Mutating a nanobody against an Acinetobacter N-acetyltransferase

The target is an N-acetyltransferase from Acinetobacter, possibly one domain of it: MKEKSMEVQHYENDQRGAFIIPENGERLGELTYVWQGEDKFAIDHTWVSPAARGRGVARELLDAAVAYAREKQVKIIPVCSYVATMFQREKSFADVAV

The starting nanobody, with both chains numbered sequentially, is: EVQLAESGGGLVEPGGSLRLSCAASGRTSSIYAMGWGRQAPGKQRELVATINIYDLIYYVDSVKGRFTISRDNAKNTVYLQMNSLKPEDTAVYYCNANWYDSSGDVTQSWGQGTQVTVSS

Predicted structure:
């Protein structure tokens, strides 16, 4: 049986934002960021529920944040260790990496 | 462990208002986010509203503009102000908390639920 695609939700105020993946009333994971002026944001926290590990939740959250940065034409400061590791490992993120 | 106690449910007419409360106890300093889910008869539970320690707030689209989540950190309590209630809002409302356990993993706690019925 094919797995259902995860839906990413995005929320932001003037200074901070988050991407979450909700499922059946629970949050499978969340990525948060803080704006550093108008031209970049720092991803400072990423977590995945233990029950959802192995389902690619952290990657879905990162891909959503990267798509947002590209749309806004801004850069990402990879404060969170997961994001820092992914930016070092994959050159495809070079256009948004600080 | 985090324990949650909801209150404030009841019967209300369409267009009316209710305010739900949820008090957290136990490892409250480890709480990262609190919020509300609801389950209507015959349906899956859905996330309704959440607020995290950074005051970032989520609402499901069907309640935007009508429901307001807030918190009182001194009391470890979250509230859901529900205005302009519709029969479609009828459900058991469950309080939820995401918190860090001693291993550093994010865990969820749920309350036992409080019934909200919107009916003439």
């Amino acid at each position: 049986m094919k797995e259902k695609s995860m839906e990413v939700q995005h929320y932001e105020n003037d200074q901070r934002g988050a991407f979450i993946i909700p499922e059946n009333g629970e949050r499978l994971g969340e990525l948060t960021y803080v704006w550093q002026g108008e031209d970049k944001f720092a991803i400072d926290h990423t977590w995945v529920s233990p029950a959802a590990r192995g389902r690619g939740v952290a990657r879905e959250l990162l891909d959503a944040a990267v798509a947002y940065a590209r749309e806004k034409q801004v850069k990402i400061i990879p404060v969170c260790s997961y994001v820092a590791t992914m930016f070092q490992r994959e050159k495809s993120f070079a256009d948004v990496a600080v | 462990e985090v324990q949650l106690a909801e209150s404030g449910g009841g019967l209300v007419e369409p267009g009316g208002s209710l305010r739900l409360s949820c008090a957290a106890s136990g490892r409250t300093s480890s709480i990262y986010a609190m919020g509300w889910g609801r389950q209507a008869p015959g349906k899956q539970r859905e996330l309704v509203a959440t607020i995290n320690i950074y005051d970032l707030i989520y609402y499901v689209d069907s309640v935007k503009g009508r429901f307001t989540i807030s918190r009182d950190n001194a009391k470890n309590t979250v509230y859901l102000q529900m205005n302009s209630l519709k029969p479609e809002d009828t459900a058991v409302y469950y309080c939820n908390a995401n918190w860090y356990d001693s291993s550093g993993d994010v865990t969820q706690s749920w309350g036992q639920g409080t019934q909200v019925t919107v009916s003439s």

Every structure and binding outcome here is a computer prediction, not a measurement.

We begin with N52T in the binder's CDR2 loop and T107E in CDR3. The starting design has no reliable pose, so neither old residue has known contacts. Does this pair reduce affinity?

Result: Yes, predicted affinity falls. The pose remains uncertain, leaving no contacts to explain why. The starting design stays as the baseline, our best so far.

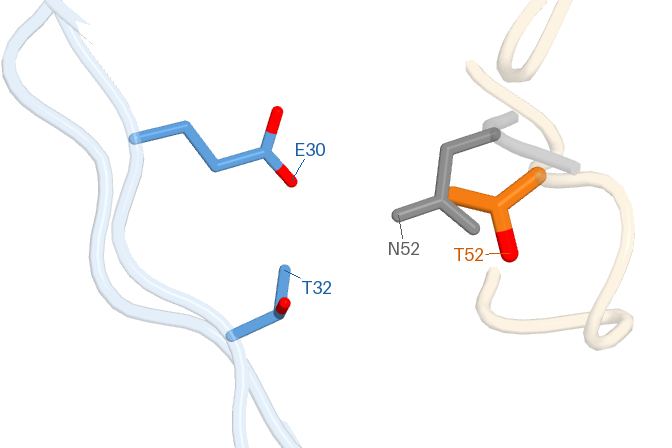
N52T near target Glu30 and Thr32, with the old side chain gray, the new one orange and target residues blue. Here and below, any dashes link polar atoms that lie close in one sampled model; only those that persist from model to model count as bonds in the text.

N98A trims CDR3's Asn98, also without known contacts, to a methyl group. Should we worry that it wrecks binding?

Result: No, it should enhance it. A credible pose emerges, with Ala98 just grazing target Arg27. So faint a contact suggests an indirect benefit, perhaps room for neighbours to settle. N98A joins the baseline.

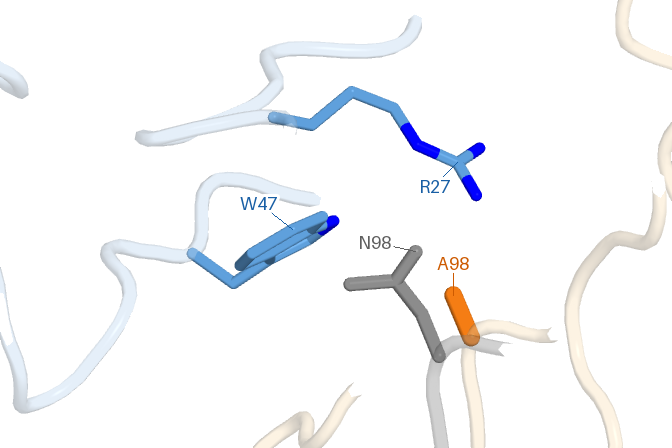
N98A with target Arg27 and Trp47.

Next come I57F, D105M and Q108K. In CDR2, Ile57 brushes target Tyr11. In CDR3, Asp105 rests on target Pro50, while Gln108 lies against target Glu26 and hydrogen-bonds to Arg27's backbone. Do these mutations improve binding?

Result: No, predicted binding is far worse, and the pose becomes unreliable. Lysine may repel Arg27, but any of the three could be responsible.

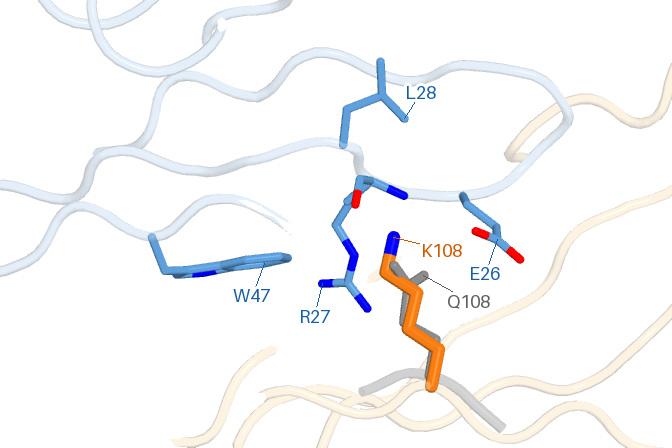
Q108K with target Glu26, Arg27, Leu28 and Trp47.

Now take L56R, Y58F and N96W. CDR2's Leu56 nestles among target Tyr11, Glu12, Asn13, Arg16, Gly17 and Ala18, and Tyr58 covers target Gln9, Tyr11 and Ile20. CDR3's Asn96 hydrogen-bonds to target Arg27. Does this set reduce affinity?

Result: Yes, predicted affinity drops sharply, with no dependable pose. Arginine may fit Leu56's niche poorly, and tryptophan cannot mimic Asn96's small amide, though neither effect is isolated.

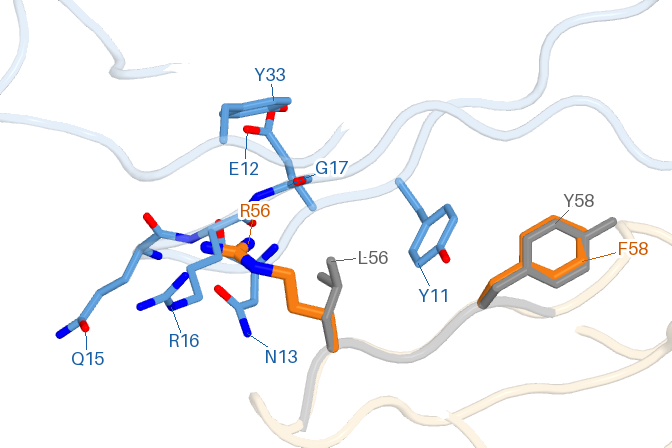
L56R and Y58F with target residues including Tyr11, Asn13 and Arg16.

V106W enlarges CDR3's Val106, which sits against target Trp47. Might it wreck binding?

Result: Yes, binding is predicted to worsen greatly, and the pose is lost. Two aromatic rings can stack well, but this spot probably lacks room for another tryptophan.

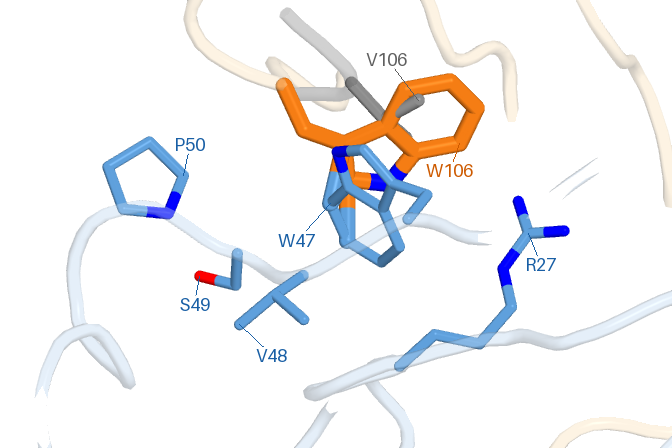
V106W with target Arg27, Trp47 and Pro50.

This step combines A33T, L56Y and V106F. CDR1's Ala33 skims target Arg27, Leu56 fills its niche by target Tyr11, and Val106 meets target Trp47. Do larger side chains improve binding?

Result: No, modelled binding is much worse, without a settled pose. Crowding at 106 would echo V106W, although the other mutations may contribute.

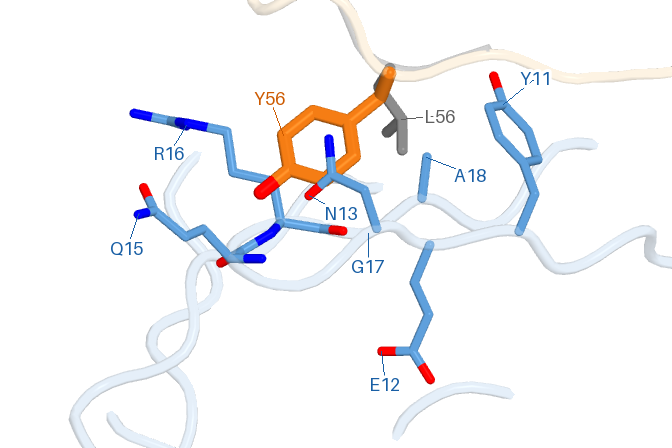
L56Y with target Tyr11 to Asn13 and Gln15 to Ala18.

Y32E, Y58D and N96D each add an acid. CDR1's Tyr32 touches and hydrogen-bonds to target Glu30, Tyr58 lies over target Gln9, Tyr11 and Ile20, and Asn96 bonds to target Arg27. Does the trio reduce affinity?

Result: Yes, steeply in the prediction, and no trustworthy pose remains. Losing two rings and placing an acid beside Glu30 could outweigh any attraction to Arg27.

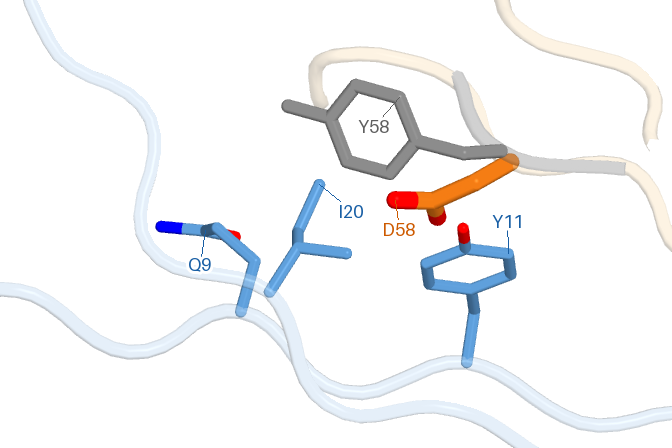
Y58D with target Gln9, Tyr11 and Ile20.

D101N neutralizes CDR3's Asp101, which has no lasting target contact. Is that cause for worry?

Result: No, it seems to leave predicted binding alone. Asn101 also stays clear of the target, so this charge probably matters little. The baseline still carries only N98A.

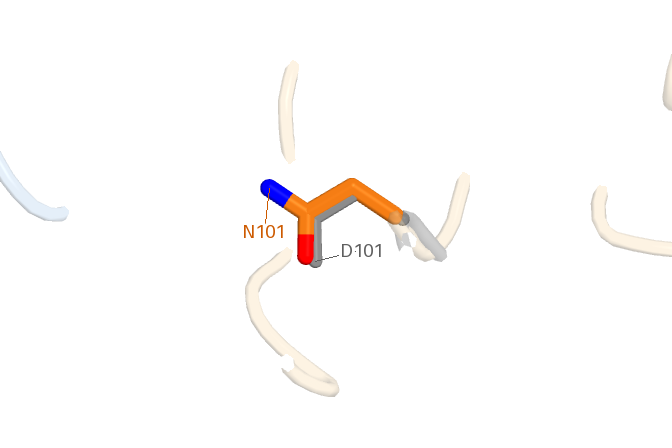
D101N, with no target residue near enough to draw.

Consider Y100F with Q108E, both in CDR3. Tyr100 leans on and hydrogen-bonds to target His45, and Gln108 contacts target Glu26 and Arg27's backbone. Does this pair improve binding?

Result: No, predicted binding is far worse, and the pose is uncertain. Phenylalanine lacks the hydroxyl that probably bonds to His45, but the two mutations cannot be separated here.

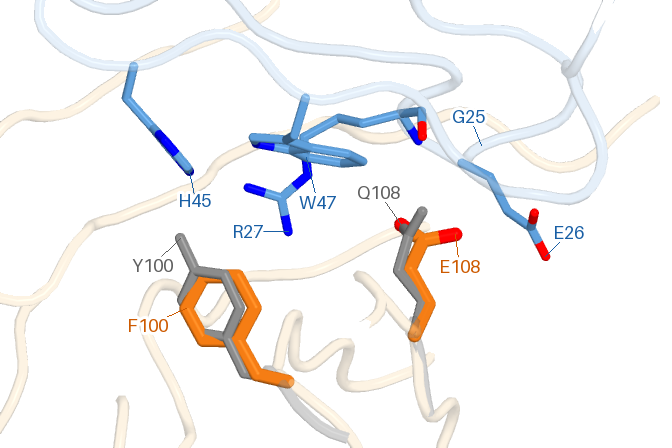
Q108E and Y100F with target Glu26, Arg27, His45 and Trp47.

Y54V shrinks CDR2's Tyr54, which lies against target Arg16, and D105R reverses the charge beside target Pro50. Do they reduce affinity?

Result: Yes, computed affinity falls heavily, leaving no reliable pose. Valine offers Arg16 no aromatic face, and arginine may be too long for position 105.

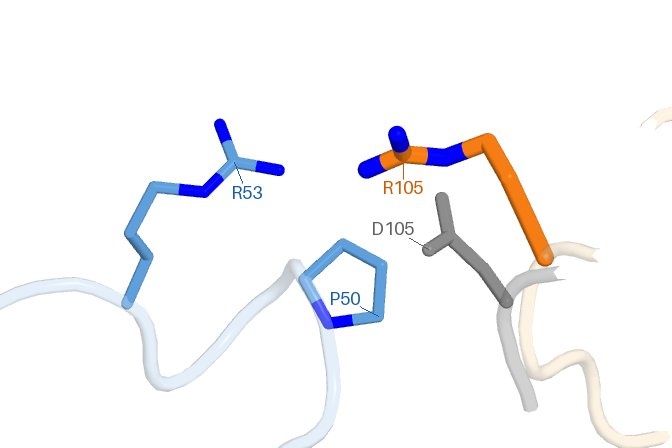
D105R with target Pro50 and Arg53.

L56F and D105Y put rings where Leu56 meets the target's Tyr11 niche and Asp105 meets target Pro50. Should we fear for binding?

Result: Yes, it is predicted to worsen severely, and the pose is lost. Every larger replacement for Leu56 has fared badly, suggesting a tight fit, though always alongside other mutations.

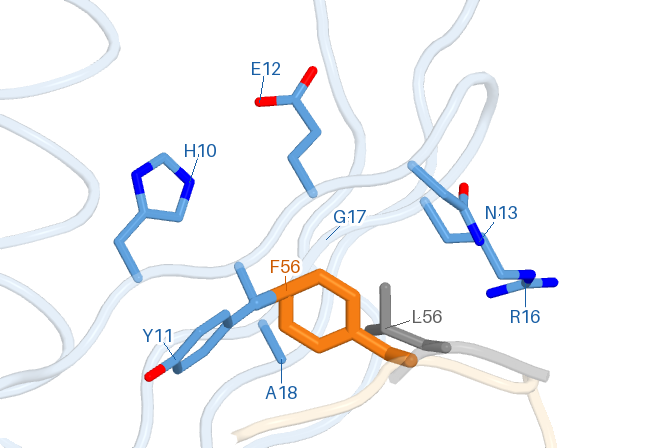
L56F with target residues including Tyr11, Asn13 and Arg16.

D105E alone lengthens Asp105, against target Pro50, by one carbon while keeping its charge. Does it improve binding?

Result: No, predicted binding is much worse, with no convincing pose. Charge is evidently not enough. Aspartate's short reach may suit the space or shape the loop, which would also fit the methionine, arginine and tyrosine results.

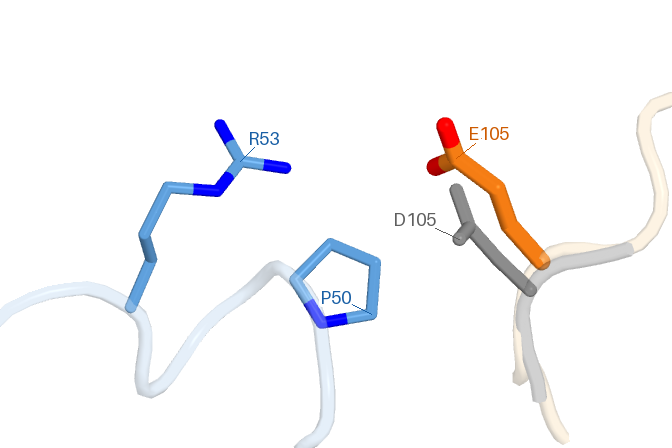
D105E with target Pro50 and Arg53.

Now pair Y58F with Y100R. Tyr58 covers target Gln9, Tyr11 and Ile20, and Tyr100 bonds to target His45. Does this reduce affinity?

Result: No, predicted affinity stays about level. Phe58 keeps Gln9 and Tyr11 but loses Ile20, Arg100 finds no steady partner, and the binder's framework Gln44 gains a hydrogen bond to target Asn24. Tyr58's hydroxyl therefore looks dispensable. The baseline is unchanged.

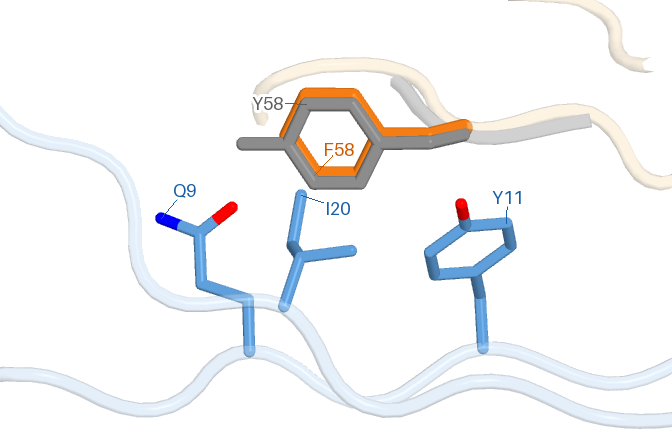
Y58F with target Gln9, Tyr11 and Ile20.

Here N52D and S102G accompany Y100R. Neither Asn52 nor CDR3's Ser102 steadily touches the target, while Tyr100 holds target His45. Could these mutations wreck binding?

Result: No, they should enhance it greatly. Arg100 rests on His45 and forms a salt bridge with target Glu30, although Asn96 loses its bond to target Arg27. Asp52 and Gly102 make no stable contacts. Since Y100R formed no bridge in the previous step, they may help position it. All three enter the baseline.

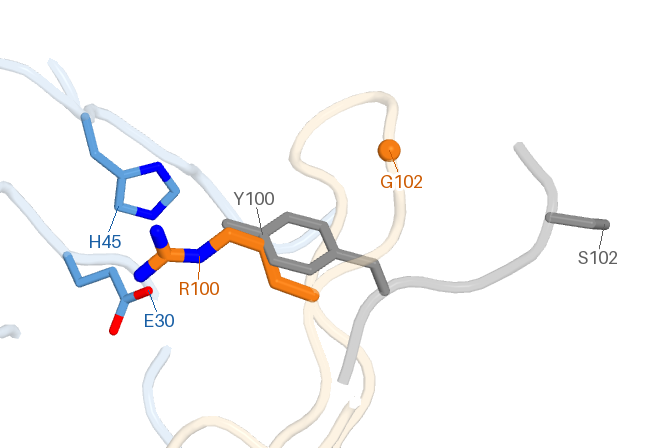
Y100R and S102G with target Glu30 and His45.

S103D adds a charge at CDR3's Ser103, which has no regular target partner. Does it improve binding?

Result: No, the prediction is roughly neutral. Asp103 finds no partner either, which probably explains the indifference, and we keep serine.

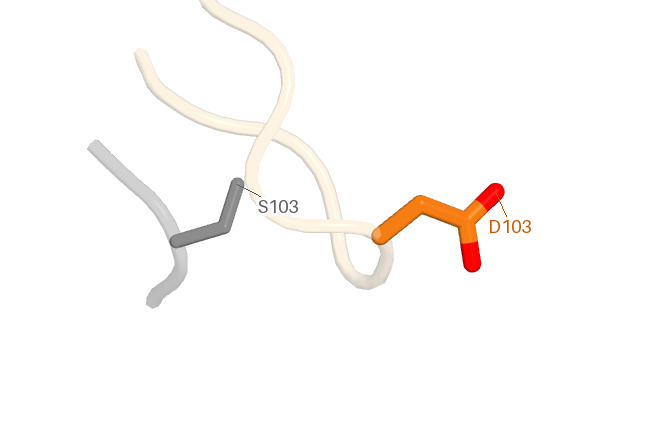
S103D, with no target residue within drawing range.

Next are V106G and Q108E. Val106 presses on target Trp47, while Gln108 lies along target Glu26 and Arg27, bonding to the latter's backbone. Do they reduce affinity?

Result: Yes, predicted affinity declines. Glu108 preserves glutamine's contacts, but Gly106 only grazes target Trp47 and Pro50. Lost hydrophobic packing is the likelier cause, and the baseline stands.

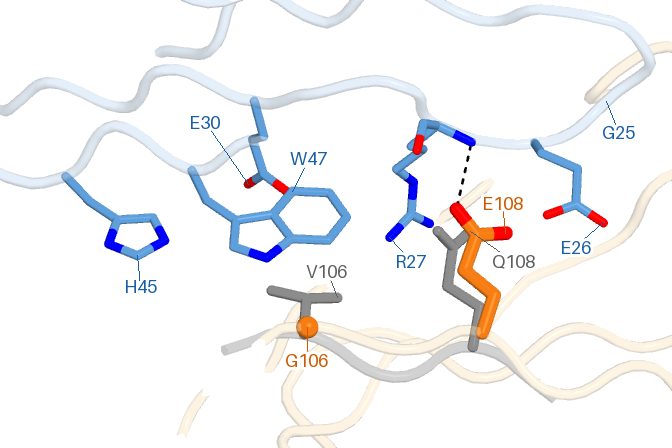
Q108E and V106G with target residues including Glu26, Arg27 and Trp47.

W99F shrinks CDR3's Trp99, which lacks a steady contact, while Q108E again changes Gln108 beside target Glu26 and Arg27. Should this pair worry us?

Result: No, binding is expected to strengthen. Glu108 keeps the backbone bond and adds a salt bridge to Arg27, despite Glu26's like charge nearby. Phe99 has no steady contact. Elsewhere, binder Arg45 bridges to Glu26, Gln44 settles against target Asn24, and Asn96 regains Arg27. The new pairings plausibly help, but Q108E has also appeared in weaker designs, so it cannot take sole credit. Both mutations join the baseline.

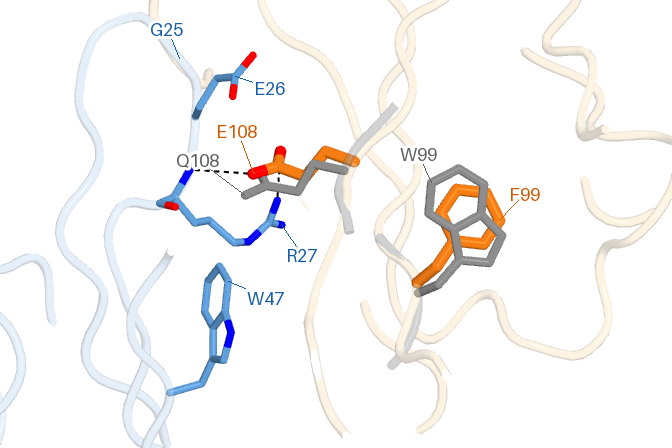
Q108E and W99F with target Gly25, Glu26, Arg27 and Trp47.

We try S103D on this baseline, where Ser103 still has no consistent contact. Does it improve binding now?

Result: No, predicted binding is about the same. Asp103 remains unpartnered, and binder Arg45 loses its bridge to target Glu26 for no evident reason. Serine stays.

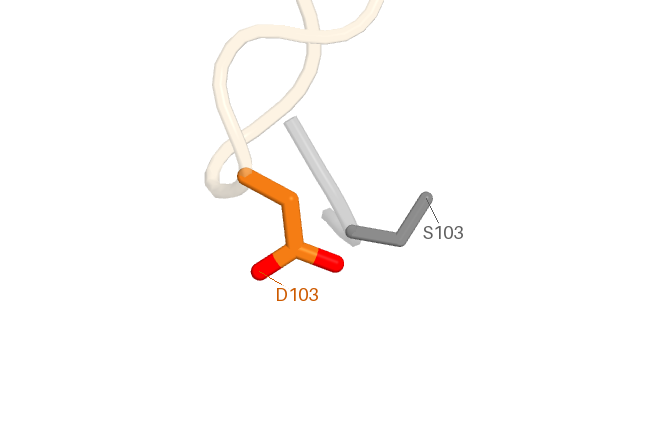
S103D, with no target residue close enough to show.

Take Y58L with E108R. Tyr58 now covers target Gln9 and Tyr11, and Glu108 pairs with target Arg27 beside Glu26. Do these mutations reduce affinity?

Result: Yes, predicted affinity plunges, and the pose becomes unreliable. Arginine may repel Arg27, as lysine may have, and leucine lacks Tyr58's flat ring. Either could explain the loss.

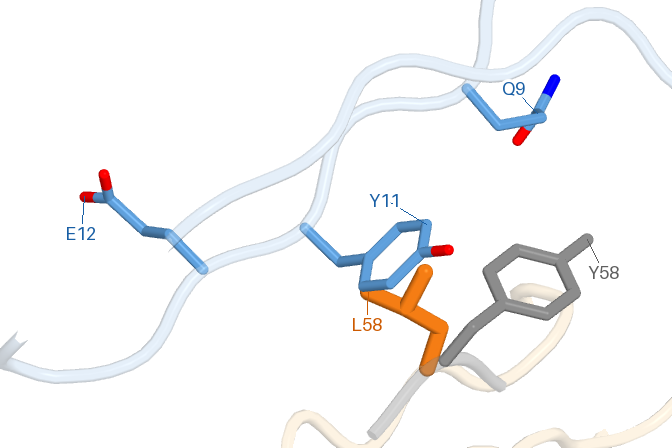
Y58L with target Gln9, Tyr11 and Glu12.

The best design carries N52D, N98A, W99F, Y100R, S102G and Q108E. It has a confidently modelled interface and is predicted to bind far better than the start. Its sequence is: EVQLAESGGGLVEPGGSLRLSCAASGRTSSIYAMGWGRQAPGKQRELVATIDIYDLIYYVDSVKGRFTISRDNAKNTVYLQMNSLKPEDTAVYYCNAAFRDGSGDVTESWGQGTQVTVSS

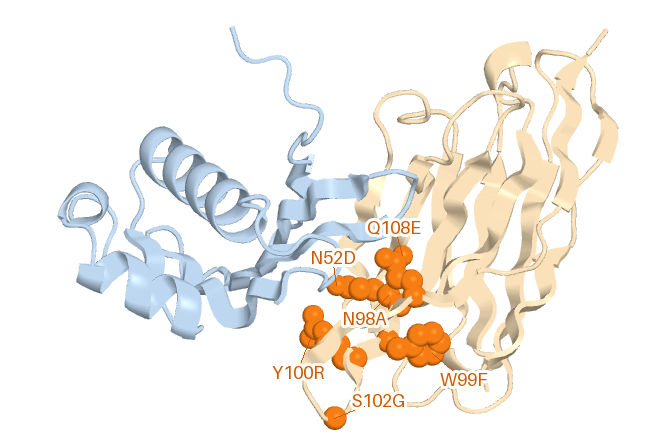
The final complex, with the target pale blue, the binder pale orange and mutated side chains as orange spheres.

What does this target want? Along its strands, the predictions favor an aromatic ring at binder position 58 over Gln9 and Tyr11, a compact Leu56 between Tyr11 and Gly17, and Tyr54 against Arg16. They favor complementary charges, with binder Arg100 reaching target Glu30 and His45, and binder Glu108 meeting target Arg27. Binder Tyr32 and Asn96 add hydrogen bonds to Glu30 and Arg27, while framework Gln44, Arg45, Leu47 and Trp110 hold the target's Asn24 to Glu26 stretch.

Single mutations give the clearest advice: use a small alanine at binder position 98, keep Asp105 short, and avoid tryptophan at 106, where valine suits target Trp47. Combined mutations argue more tentatively against glycine at 106, bulk at 56, losing the ring at 58, and positive charge at 108. Changing the charge at 101 or 103 makes little predicted difference.